# Designing a minibinder for Bicaudal-D

The target is the arthropod microtubule-associated protein Bicaudal-D, a coiled-coil adaptor that links cargo to dynein. The site is a long helical surface where leucines and aromatic rings lie between charged side chains.

Target sequence: MESIDTLKEELERLNLELDQTSSEKNQAAQYGLVLLEEKENLQTRCEELEALYENTKHELENTREALAKFQTTHRVATASGIETEESLLSESAARETSLNSQIIELEREAKQVSPLTKDGASSILFQS

Starting binder, 88 residues: MAIIFDPDDDNLIRVFVEAIENDKKGDPDDDGDGASIEDEKKEAKDLVPKLRETIAELEEYIENLEREIASNRRSIRDIRRRINRRRR

The predicted pose of the binder on its target:
Amino acid sequence: MESIDTLKEELERLNLELDQTSSEKNQAAQYGLVLLEEKENLQTRCEELEALYENTKHELENTREALAKFQTTHRVATASGIETEESLLSESAARETSLNSQIIELEREAKQVSPLTKDGASSILFQS
Amino acid sequence: MAIIFDPDDDNLIRVFVEAIENDKKGDPDDDGDGASIEDEKKEAKDLVPKLRETIAELEEYIENLEREIASNRRSIRDIRRRINRRRR
Repeated sequence: MESIDTLKEELERLNLELDQTSSEKNQAAQYGLVLLEEKENLQTRCEELEALYENTKHELENTREALAKFQTTHRVATASGIETEESLLSESAARETSLNSQIIELEREAKQVSPLTKDGASSILFQS
Repeated sequence: MAIIFDPDDDNLIRVFVEAIENDKKGDPDDDGDGASIEDEKKEAKDLVPKLRETIAELEEYIENLEREIASNRRSIRDIRRRINRRRR
């Protein structure tokens, strides 16, 4: 049924097929190693980024605290400066406020003019 | 870390590589088992998609971390600019 020549041809075909299969397995193994190395590199990158995230989170918290302390200190300094200025103006006003629209027969016109100017300056500084 | 790494997948990849190395060093008689060769080739095909999926998950997680870091840095910069404006 099968001659020796037919068996030799089949054996050669099977050997060729085996060589091709072995080459495909080698290529898959090499690709797997490349992917494994890439995975390990990405894991290292994740660890670095997690540390960096925690550092930036901590820096943000510290920066927010610094803003809160600055706002408290600035509010106190501004209030103190306004009181000093008011004291000086109060004594000077006994003569005349040279700028007509500013001086007021104190009680009568102060209500009319004053509320907007003082609050506006302070509010502008905190909006930025 | 939010992503849980599966050491079994890593081990499967290493076992796959070892199997390939042993097959190359192996007796030609071992290569005569076509069913065994086909089974190893099938296992390798399954490992690659799993590893690529893990890589994709890691890449997405990295992108999210980078966005969060950038957001934190932006907030810090904005707050520092507000403080500097009040000093000027």

The binder's long helix 3 follows the target from Tyr31 to Phe70, while its helix 1 covers target Lys25 to Glu40. All structures and changes in binding here come from computation, not measurement.

Each variant edits the current lead, meaning the best design so far. Edited residues always belong to the binder, and edits carry forward only when a variant becomes the current lead.

## The ends of the interface

Binder Lys24 grazes target Asn26, and binder Arg86 rests on target Phe70. What does Lys24→Leu + Arg86→Lys do?

Result: The pair is expected to hurt binding. Leu24 meets target Ser22 and Asn26, and Lys86 stays on target Phe70, but binder Phe16 and Arg52 lose target Ala28 and Leu35, respectively. A leucine may be poorly suited to that polar patch.

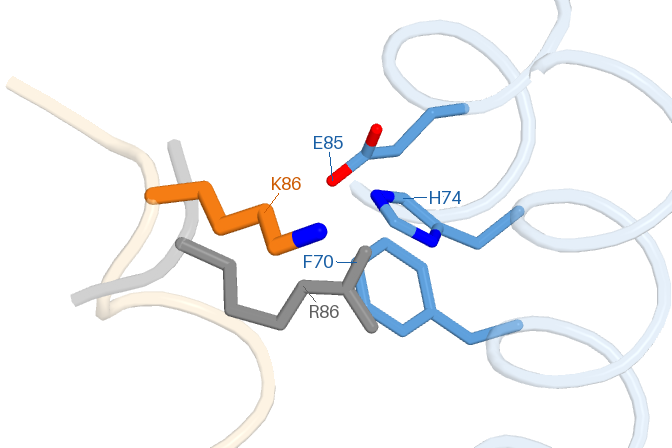
Arg86→Lys near target Phe70, His74 and Glu85, with the old side chain gray, the new one orange and target residues blue. The close-ups each come from a single predicted structure, whose polar contacts are dashed; the text goes by what most predictions agree on, which may be fewer bonds.

Binder Glu40, in helix 2, has no lasting target contact, while Arg86 touches target Phe70. How does Glu40→Gln + Arg86→Lys fare?

Result: Little change is expected, and the starting design remains the current lead. Gln40 stays clear of the target and Lys86 keeps the ring contact. Lysine seems able to stand in for arginine, which points tentatively to Leu24 as the previous variant's problem.

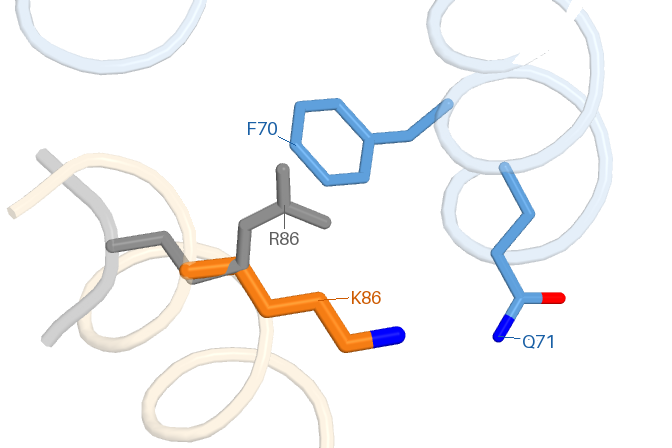
Arg86→Lys beside target Phe70 and Gln71.

## Helix 1 and the central stretch of helix 3

Binder Thr54 touches target Lys39, and its neighbour Ile55 sits among target Leu35, Glu38, Lys39 and Leu42. What follows from Thr54→Met + Ile55→Ala?

Result: These edits are expected to hurt badly. The binder can no longer be placed reliably, so its new contacts are unknown. Alanine probably leaves a gap where isoleucine bridged two target leucines, although the methionine may also contribute.

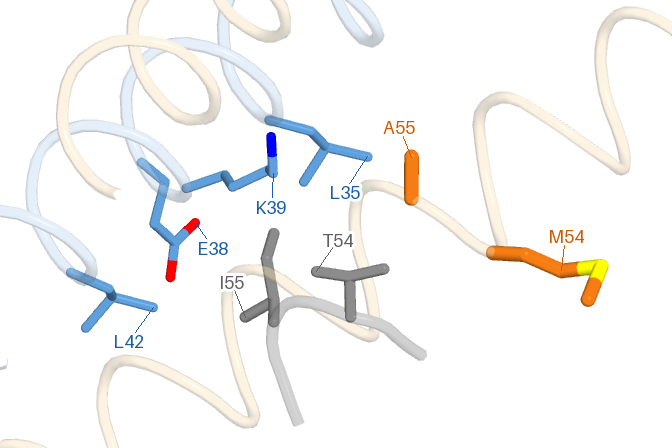
Thr54→Met + Ile55→Ala laid onto the earlier pose, with target Leu35, Glu38, Lys39 and Leu42.

In helix 1, binder Val17 lies against target Leu33, far from where Arg86 meets target Phe70. What about Val17→Ile + Arg86→Lys?

Result: The combination is expected to hurt. Both new side chains keep their partners, yet binder Phe16 loses target Ala28 and binder Arg52 loses target Leu35. The larger isoleucine might nudge the helices, but the local contacts offer no clear explanation.

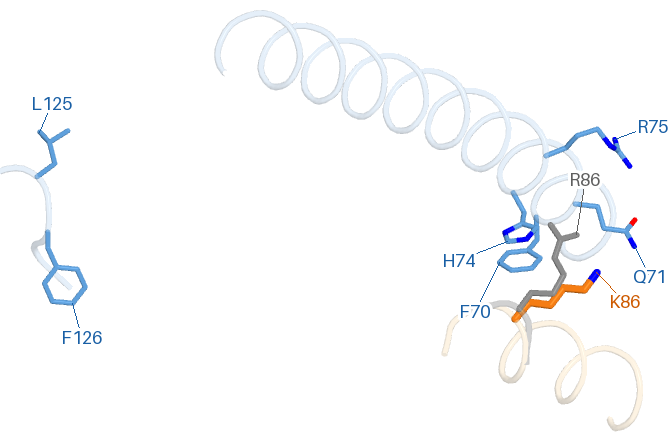
Arg86→Lys with target residues including Phe70, Gln71, His74 and Arg75.

Binder Ala44 makes no steady contact, whereas Tyr61 covers target Cys46 and hydrogen-bonds to target Glu50. How does the design respond to Ala44→Arg + Tyr61→Phe?

Result: This variant is expected to hurt severely, and it yields no dependable pose. Phenylalanine keeps the ring but lacks the hydroxyl that bonded to the glutamate. That loss, crowding by the much larger Arg44, or both could be responsible.

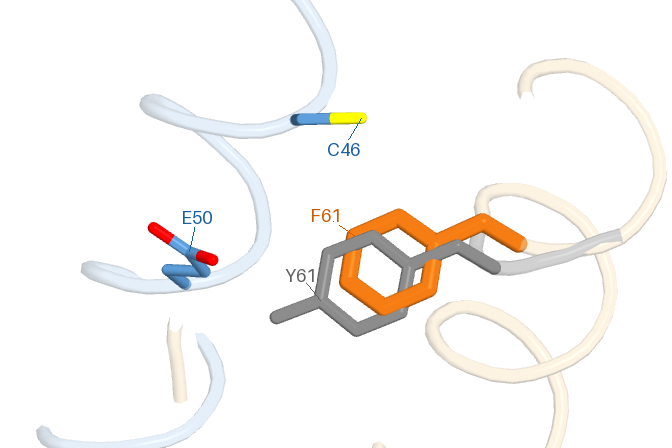
Tyr61→Phe laid onto the earlier pose, beside target Cys46 and Glu50.

Binder Arg52 leans on target Leu35, and Tyr61 engages target Cys46 and Glu50. What happens with Arg52→Trp + Tyr61→Leu?

Result: Together they are expected to hurt greatly. Trp52 keeps target Leu35 and gains contact and a hydrogen bond with target Tyr31, but Leu61 reaches only target Cys46. Binder Leu58 picks up that cysteine, while binder Leu51 loses target Leu36. Both replacements of Tyr61 remove its hydroxyl, suggesting that its hydrogen bond matters, though neither was tested alone.

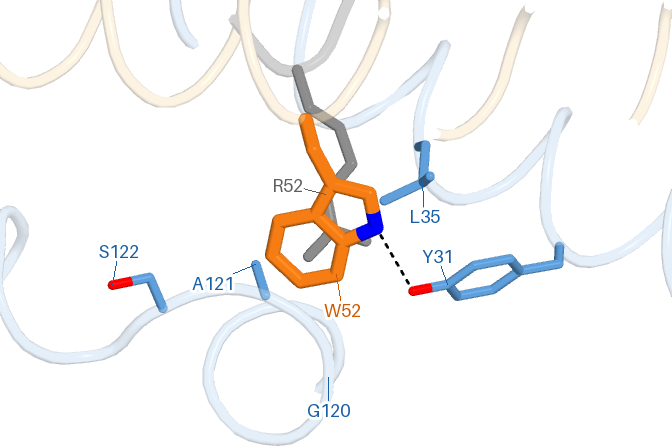
Arg52→Trp with target residues including Tyr31 and Leu35.

Binder Ile20 contacts target Lys25, Asn26 and Ala29, while Ile69 fits against target Leu52 and Tyr53. Where does Ile20→Val + Ile69→Ala leave the design?

Result: The changes are expected to hurt a great deal, and no trustworthy placement emerges. Both shorten nonpolar side chains, so the binder plausibly loses packing in two separate places at once.

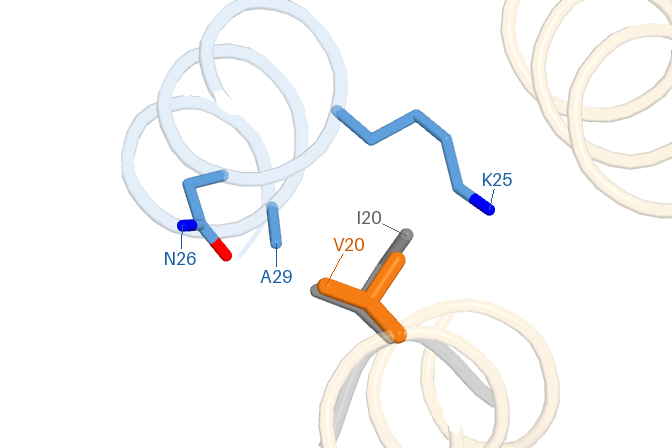
Ile20→Val laid onto the earlier pose, with target Lys25, Asn26 and Ala29.

Binder Asp23 forms a salt bridge with target Lys25, and Ile69 touches target Leu52 and Tyr53. What is the effect of Asp23→Glu + Ile69→Glu?

Result: It is expected to hurt. The binder adopts a different pose, in which Glu23 has no steady partner and Glu69 lies by target Leu18 and Thr21, forming a salt bridge with target Lys25. A charge probably suits the original nonpolar patch poorly, so the new bridge need not signal a gain.

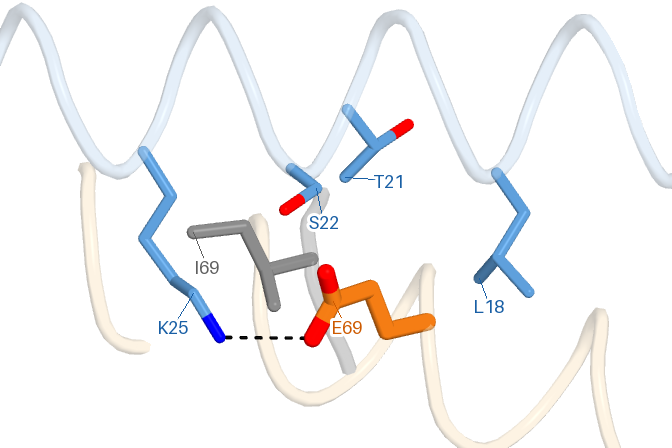
Ile69→Glu with target Leu18, Thr21, Ser22 and Lys25.

## The flanks of helix 3

Binder Val48 touches target Tyr31, and Ser75 sits against target Leu60. What comes of Val48→Ile + Ser75→Glu?

Result: This pair is expected to help, and the variant becomes the current lead. Ile48 retains target Tyr31, while Glu75 keeps target Leu60 and adds a salt bridge to target Arg64. Glutamate's reach and charge offer a likely reason, though the larger Ile48 may share the credit.

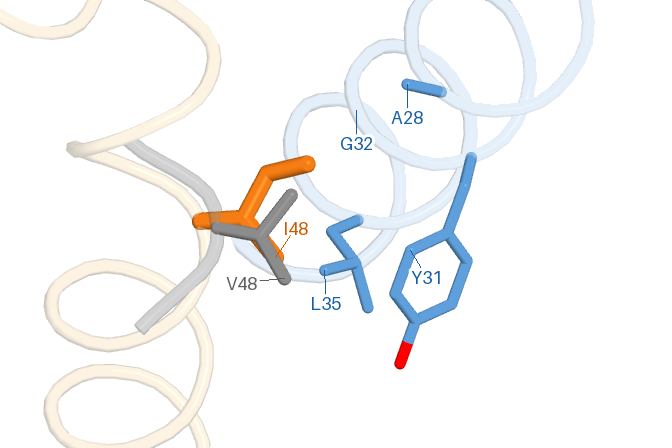
Val48→Ile among target Ala28, Tyr31, Gly32 and Leu35.

Neither binder Ile37 in helix 2 nor Arg85 near the tip of helix 3 contacts the target consistently. What does Ile37→Ala + Arg85→Leu do?

Result: Predicted binding stays about level, so neither edit is kept. Ala37 remains uninvolved, Leu85 finds target Leu89, and binder Arg52 loses its contact with target Tyr31. The new leucine pairing lies outside the main site and may be worth little.

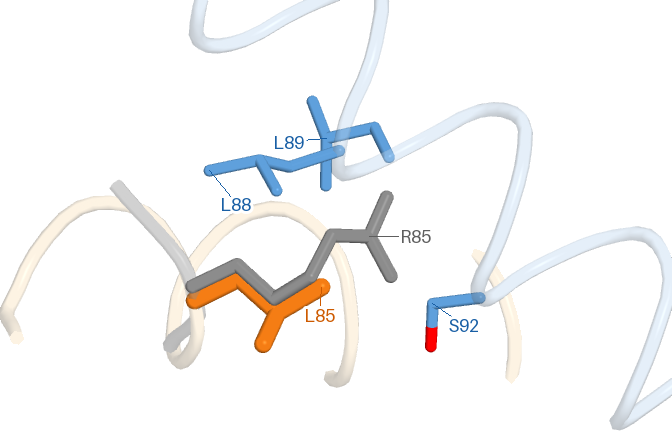
Arg85→Leu near target Leu88, Leu89 and Ser92.

In the current lead, binder Lys45 touches target Ala28, and Leu51 meets target Leu35, Leu36 and Lys39. How does Lys45→Gln + Leu51→Ile compare?

Result: It is expected neither to help nor to hurt. Gln45 leaves the target, and Ile51 gives up target Lys39 but holds both leucines. Binder Arg52 gains a hydrogen bond to target Tyr31. Preserving the nonpolar contacts may be what counts at binder position 51.

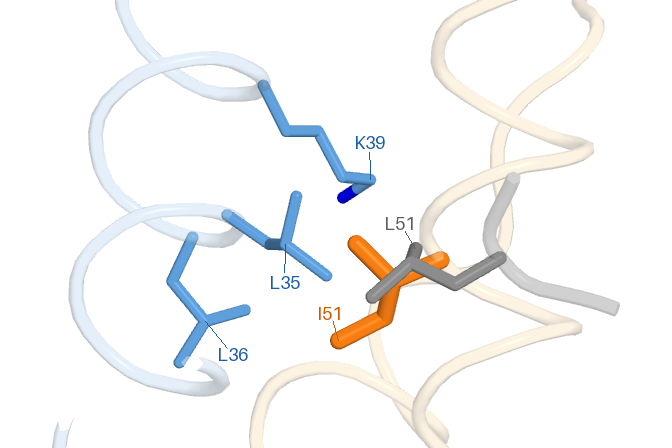
Leu51→Ile beside target Leu35, Leu36 and Lys39.

Binder Val17 now contacts target Ala29 and Leu33, while Arg80 forms a salt bridge with target Glu59. What happens with Val17→Ile + Arg80→Phe?

Result: No clear difference is expected. Ile17 keeps both partners, and Phe80 exchanges the bridge for contact with target Thr63, Arg95, Glu96 and Leu99. Binder Ile13 loses target Leu36. The gains and losses may roughly cancel.

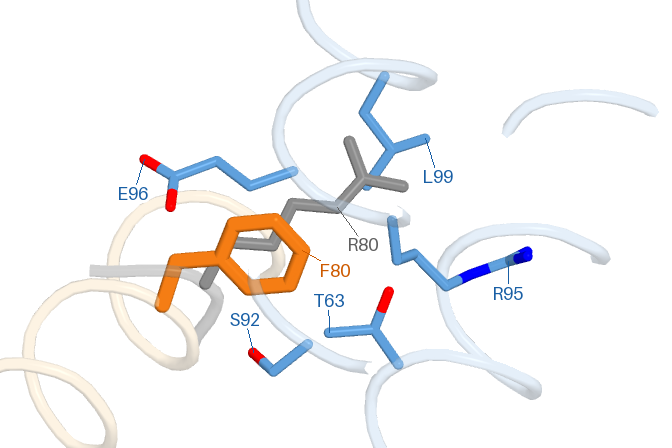
Arg80→Phe with target Thr63, Ser92, Arg95, Glu96 and Leu99.

Binder Thr54 lies against target Lys39. Binder Asn72 hydrogen-bonds to target Thr56 and touches target Leu60. What follows from Thr54→Asp + Asn72→Phe?

Result: The edits are expected to help, and they join Ile48 and Glu75 in the current lead. Asp54 adds a salt bridge to target Lys39. Phe72 gives up the hydrogen bond but spreads across target Tyr53, Thr56, Lys57 and Leu60. Other contacts rearrange too: for example, the backbone of binder Ala2 bonds to target Glu50, while binder Phe16 loses target Ala29. Charge pairing and broader burial are both plausible causes, and this variant cannot separate them.

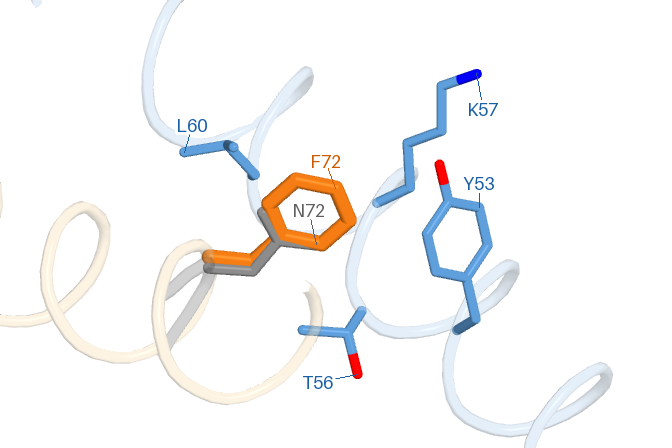
Asn72→Phe against target Tyr53, Thr56, Lys57 and Leu60.

## The outer helical turns and the loops

Binder Ile48 sits among target Ala28, Tyr31 and Leu35, and Ile79 among target Thr63, Arg64 and Leu67. How does Ile48→Leu + Ile79→Gln fare?

Result: This variant is expected to hurt. Leu48 only brushes its neighbours, and Gln79 loses target Arg64. Binder Ala44 also parts from target Ala28 and Ala29. Leucine's different branching may fit less snugly, and polar glutamine may be a poorer partner for target Leu67.

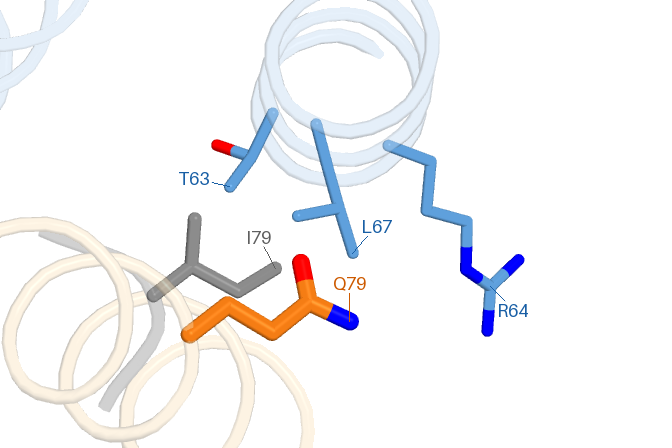
Ile79→Gln beside target Thr63, Arg64 and Leu67.

Binder Asp6, in the opening loop, has no regular target partner, while Ile83 touches target Leu67 and Phe70. What about Asp6→Pro + Ile83→Leu?

Result: Binding is expected to stay much the same. Pro6 remains off the target and Leu83 keeps both contacts, suggesting that either nonpolar shape serves. Binder Met1 loses target Gln43 and Cys46, and binder Ala2 loses its backbone hydrogen bond, at little apparent cost.

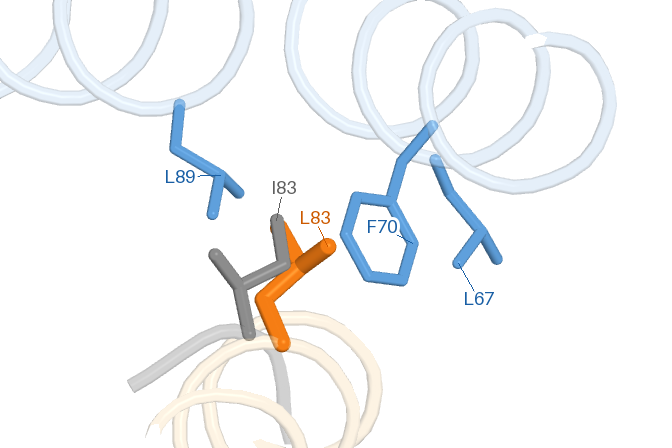
Ile83→Leu with target Leu67, Phe70 and Leu89.

Binder Ile4 and Lys41 both lie in loops, without steady target contacts. What does Ile4→Lys + Lys41→Leu do?

Result: The pair is expected to hurt badly. Lys4 still has no partner, but Leu41 reaches target Glu10 and Leu11, and the pose shifts. Binder Ile13 loses target Leu33 and Leu36, and binder Ala44 loses target Ala28. The new leucine may draw the binder out of position, or the original residues may support its fold.

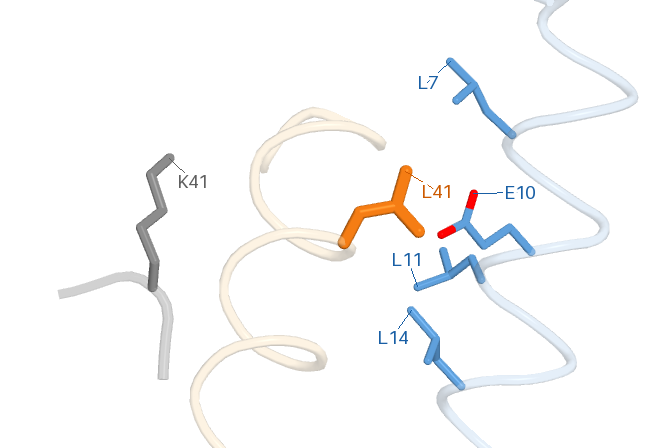
Lys41→Leu near target Leu7, Glu10, Leu11 and Leu14.

Binder Ile83 rests on target Leu67 and Phe70, while Arg85 has no settled contact. How does the design respond to Ile83→Leu + Arg85→Leu?

Result: The expected effect is negligible. Leu83 preserves both contacts, and this time Leu85 finds no partner. Binder Arg52 regains target Tyr31 as binder Ile76 loses target Thr63. This end of the helix again seems to tolerate leucine without benefiting from it.

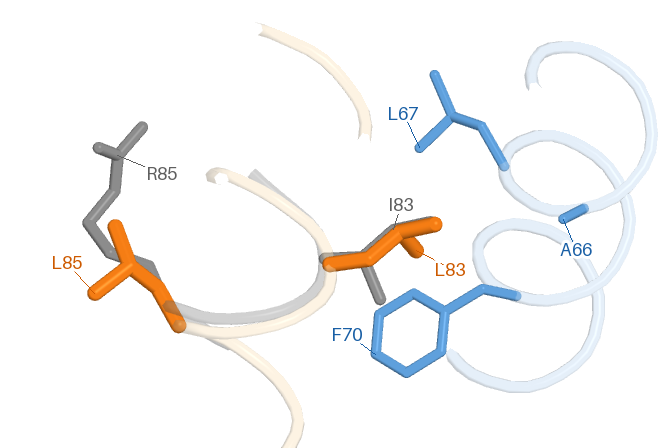
Ile83→Leu + Arg85→Leu with target Ala66, Leu67 and Phe70.

Binder Val17 touches target Ala29 and Leu33, and Glu75 lies on target Leu60 while pairing with target Arg64. What comes of Val17→Ile + Glu75→Met?

Result: These edits are expected to hurt. Ile17 adds target Gly32, and Met75 keeps target Leu60 but cannot form the salt bridge. The missing charge is a likely cause, although Ile17 has appeared in no improved variant and may contribute.

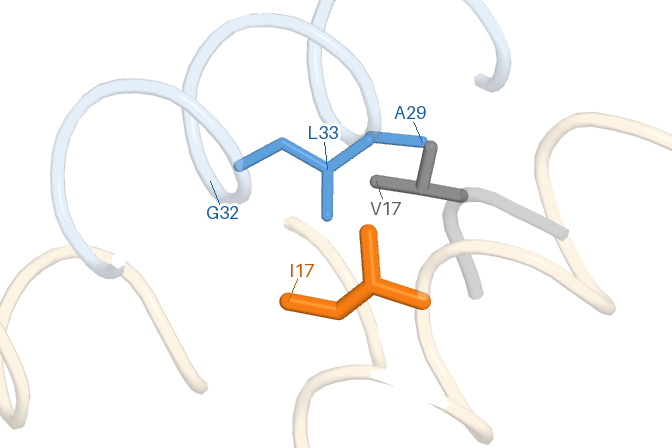
Val17→Ile beside target Ala29, Gly32 and Leu33.

## The whole interface

The best design carries Val48→Ile + Thr54→Asp + Asn72→Phe + Ser75→Glu. It is predicted to bind better than the starting design, and its interface is modelled with confidence.

Final sequence: MAIIFDPDDDNLIRVFVEAIENDKKGDPDDDGDGASIEDEKKEAKDLIPKLREDIAELEEYIENLEREIASFRREIRDIRRRINRRRR

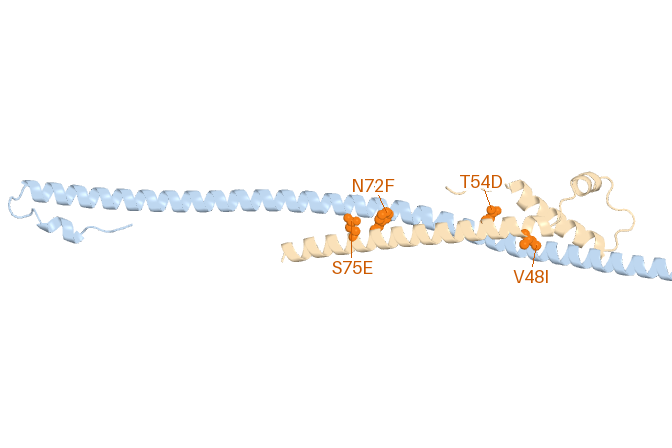
The final complex, with the target pale blue, the binder pale orange and the side chains that differ from the start as orange spheres.

The predictions favor a continuous nonpolar stripe along binder helix 3. Ile48, Leu51, Ile55, Leu58, Ile62, Leu65, Ile69, Phe72, Ile76, Ile79 and Ile83 follow the target's leucines and rings, with binder Ile13 and Val17 assisting from helix 1. An aromatic ring appears to suit position 72, and positions 51 and 83 seem to accept either leucine or isoleucine.

Beside that stripe, they favor partners for the target's charges: binder Asp54 for target Lys39, binder Glu75 for target Arg64, and the hydroxyl of binder Tyr61 for target Glu50. Because the edits came in pairs, each individual preference remains an inference.

The predictions argue against shrinking binder Ile55 or Ile69, putting polar side chains at positions 69 or 79, and replacing Tyr61. They also suggest caution with loop edits that shift the pose. New contacts outside the main site bring no predicted gain here, and the favored designs keep the stripe intact while matching the charges along its edges.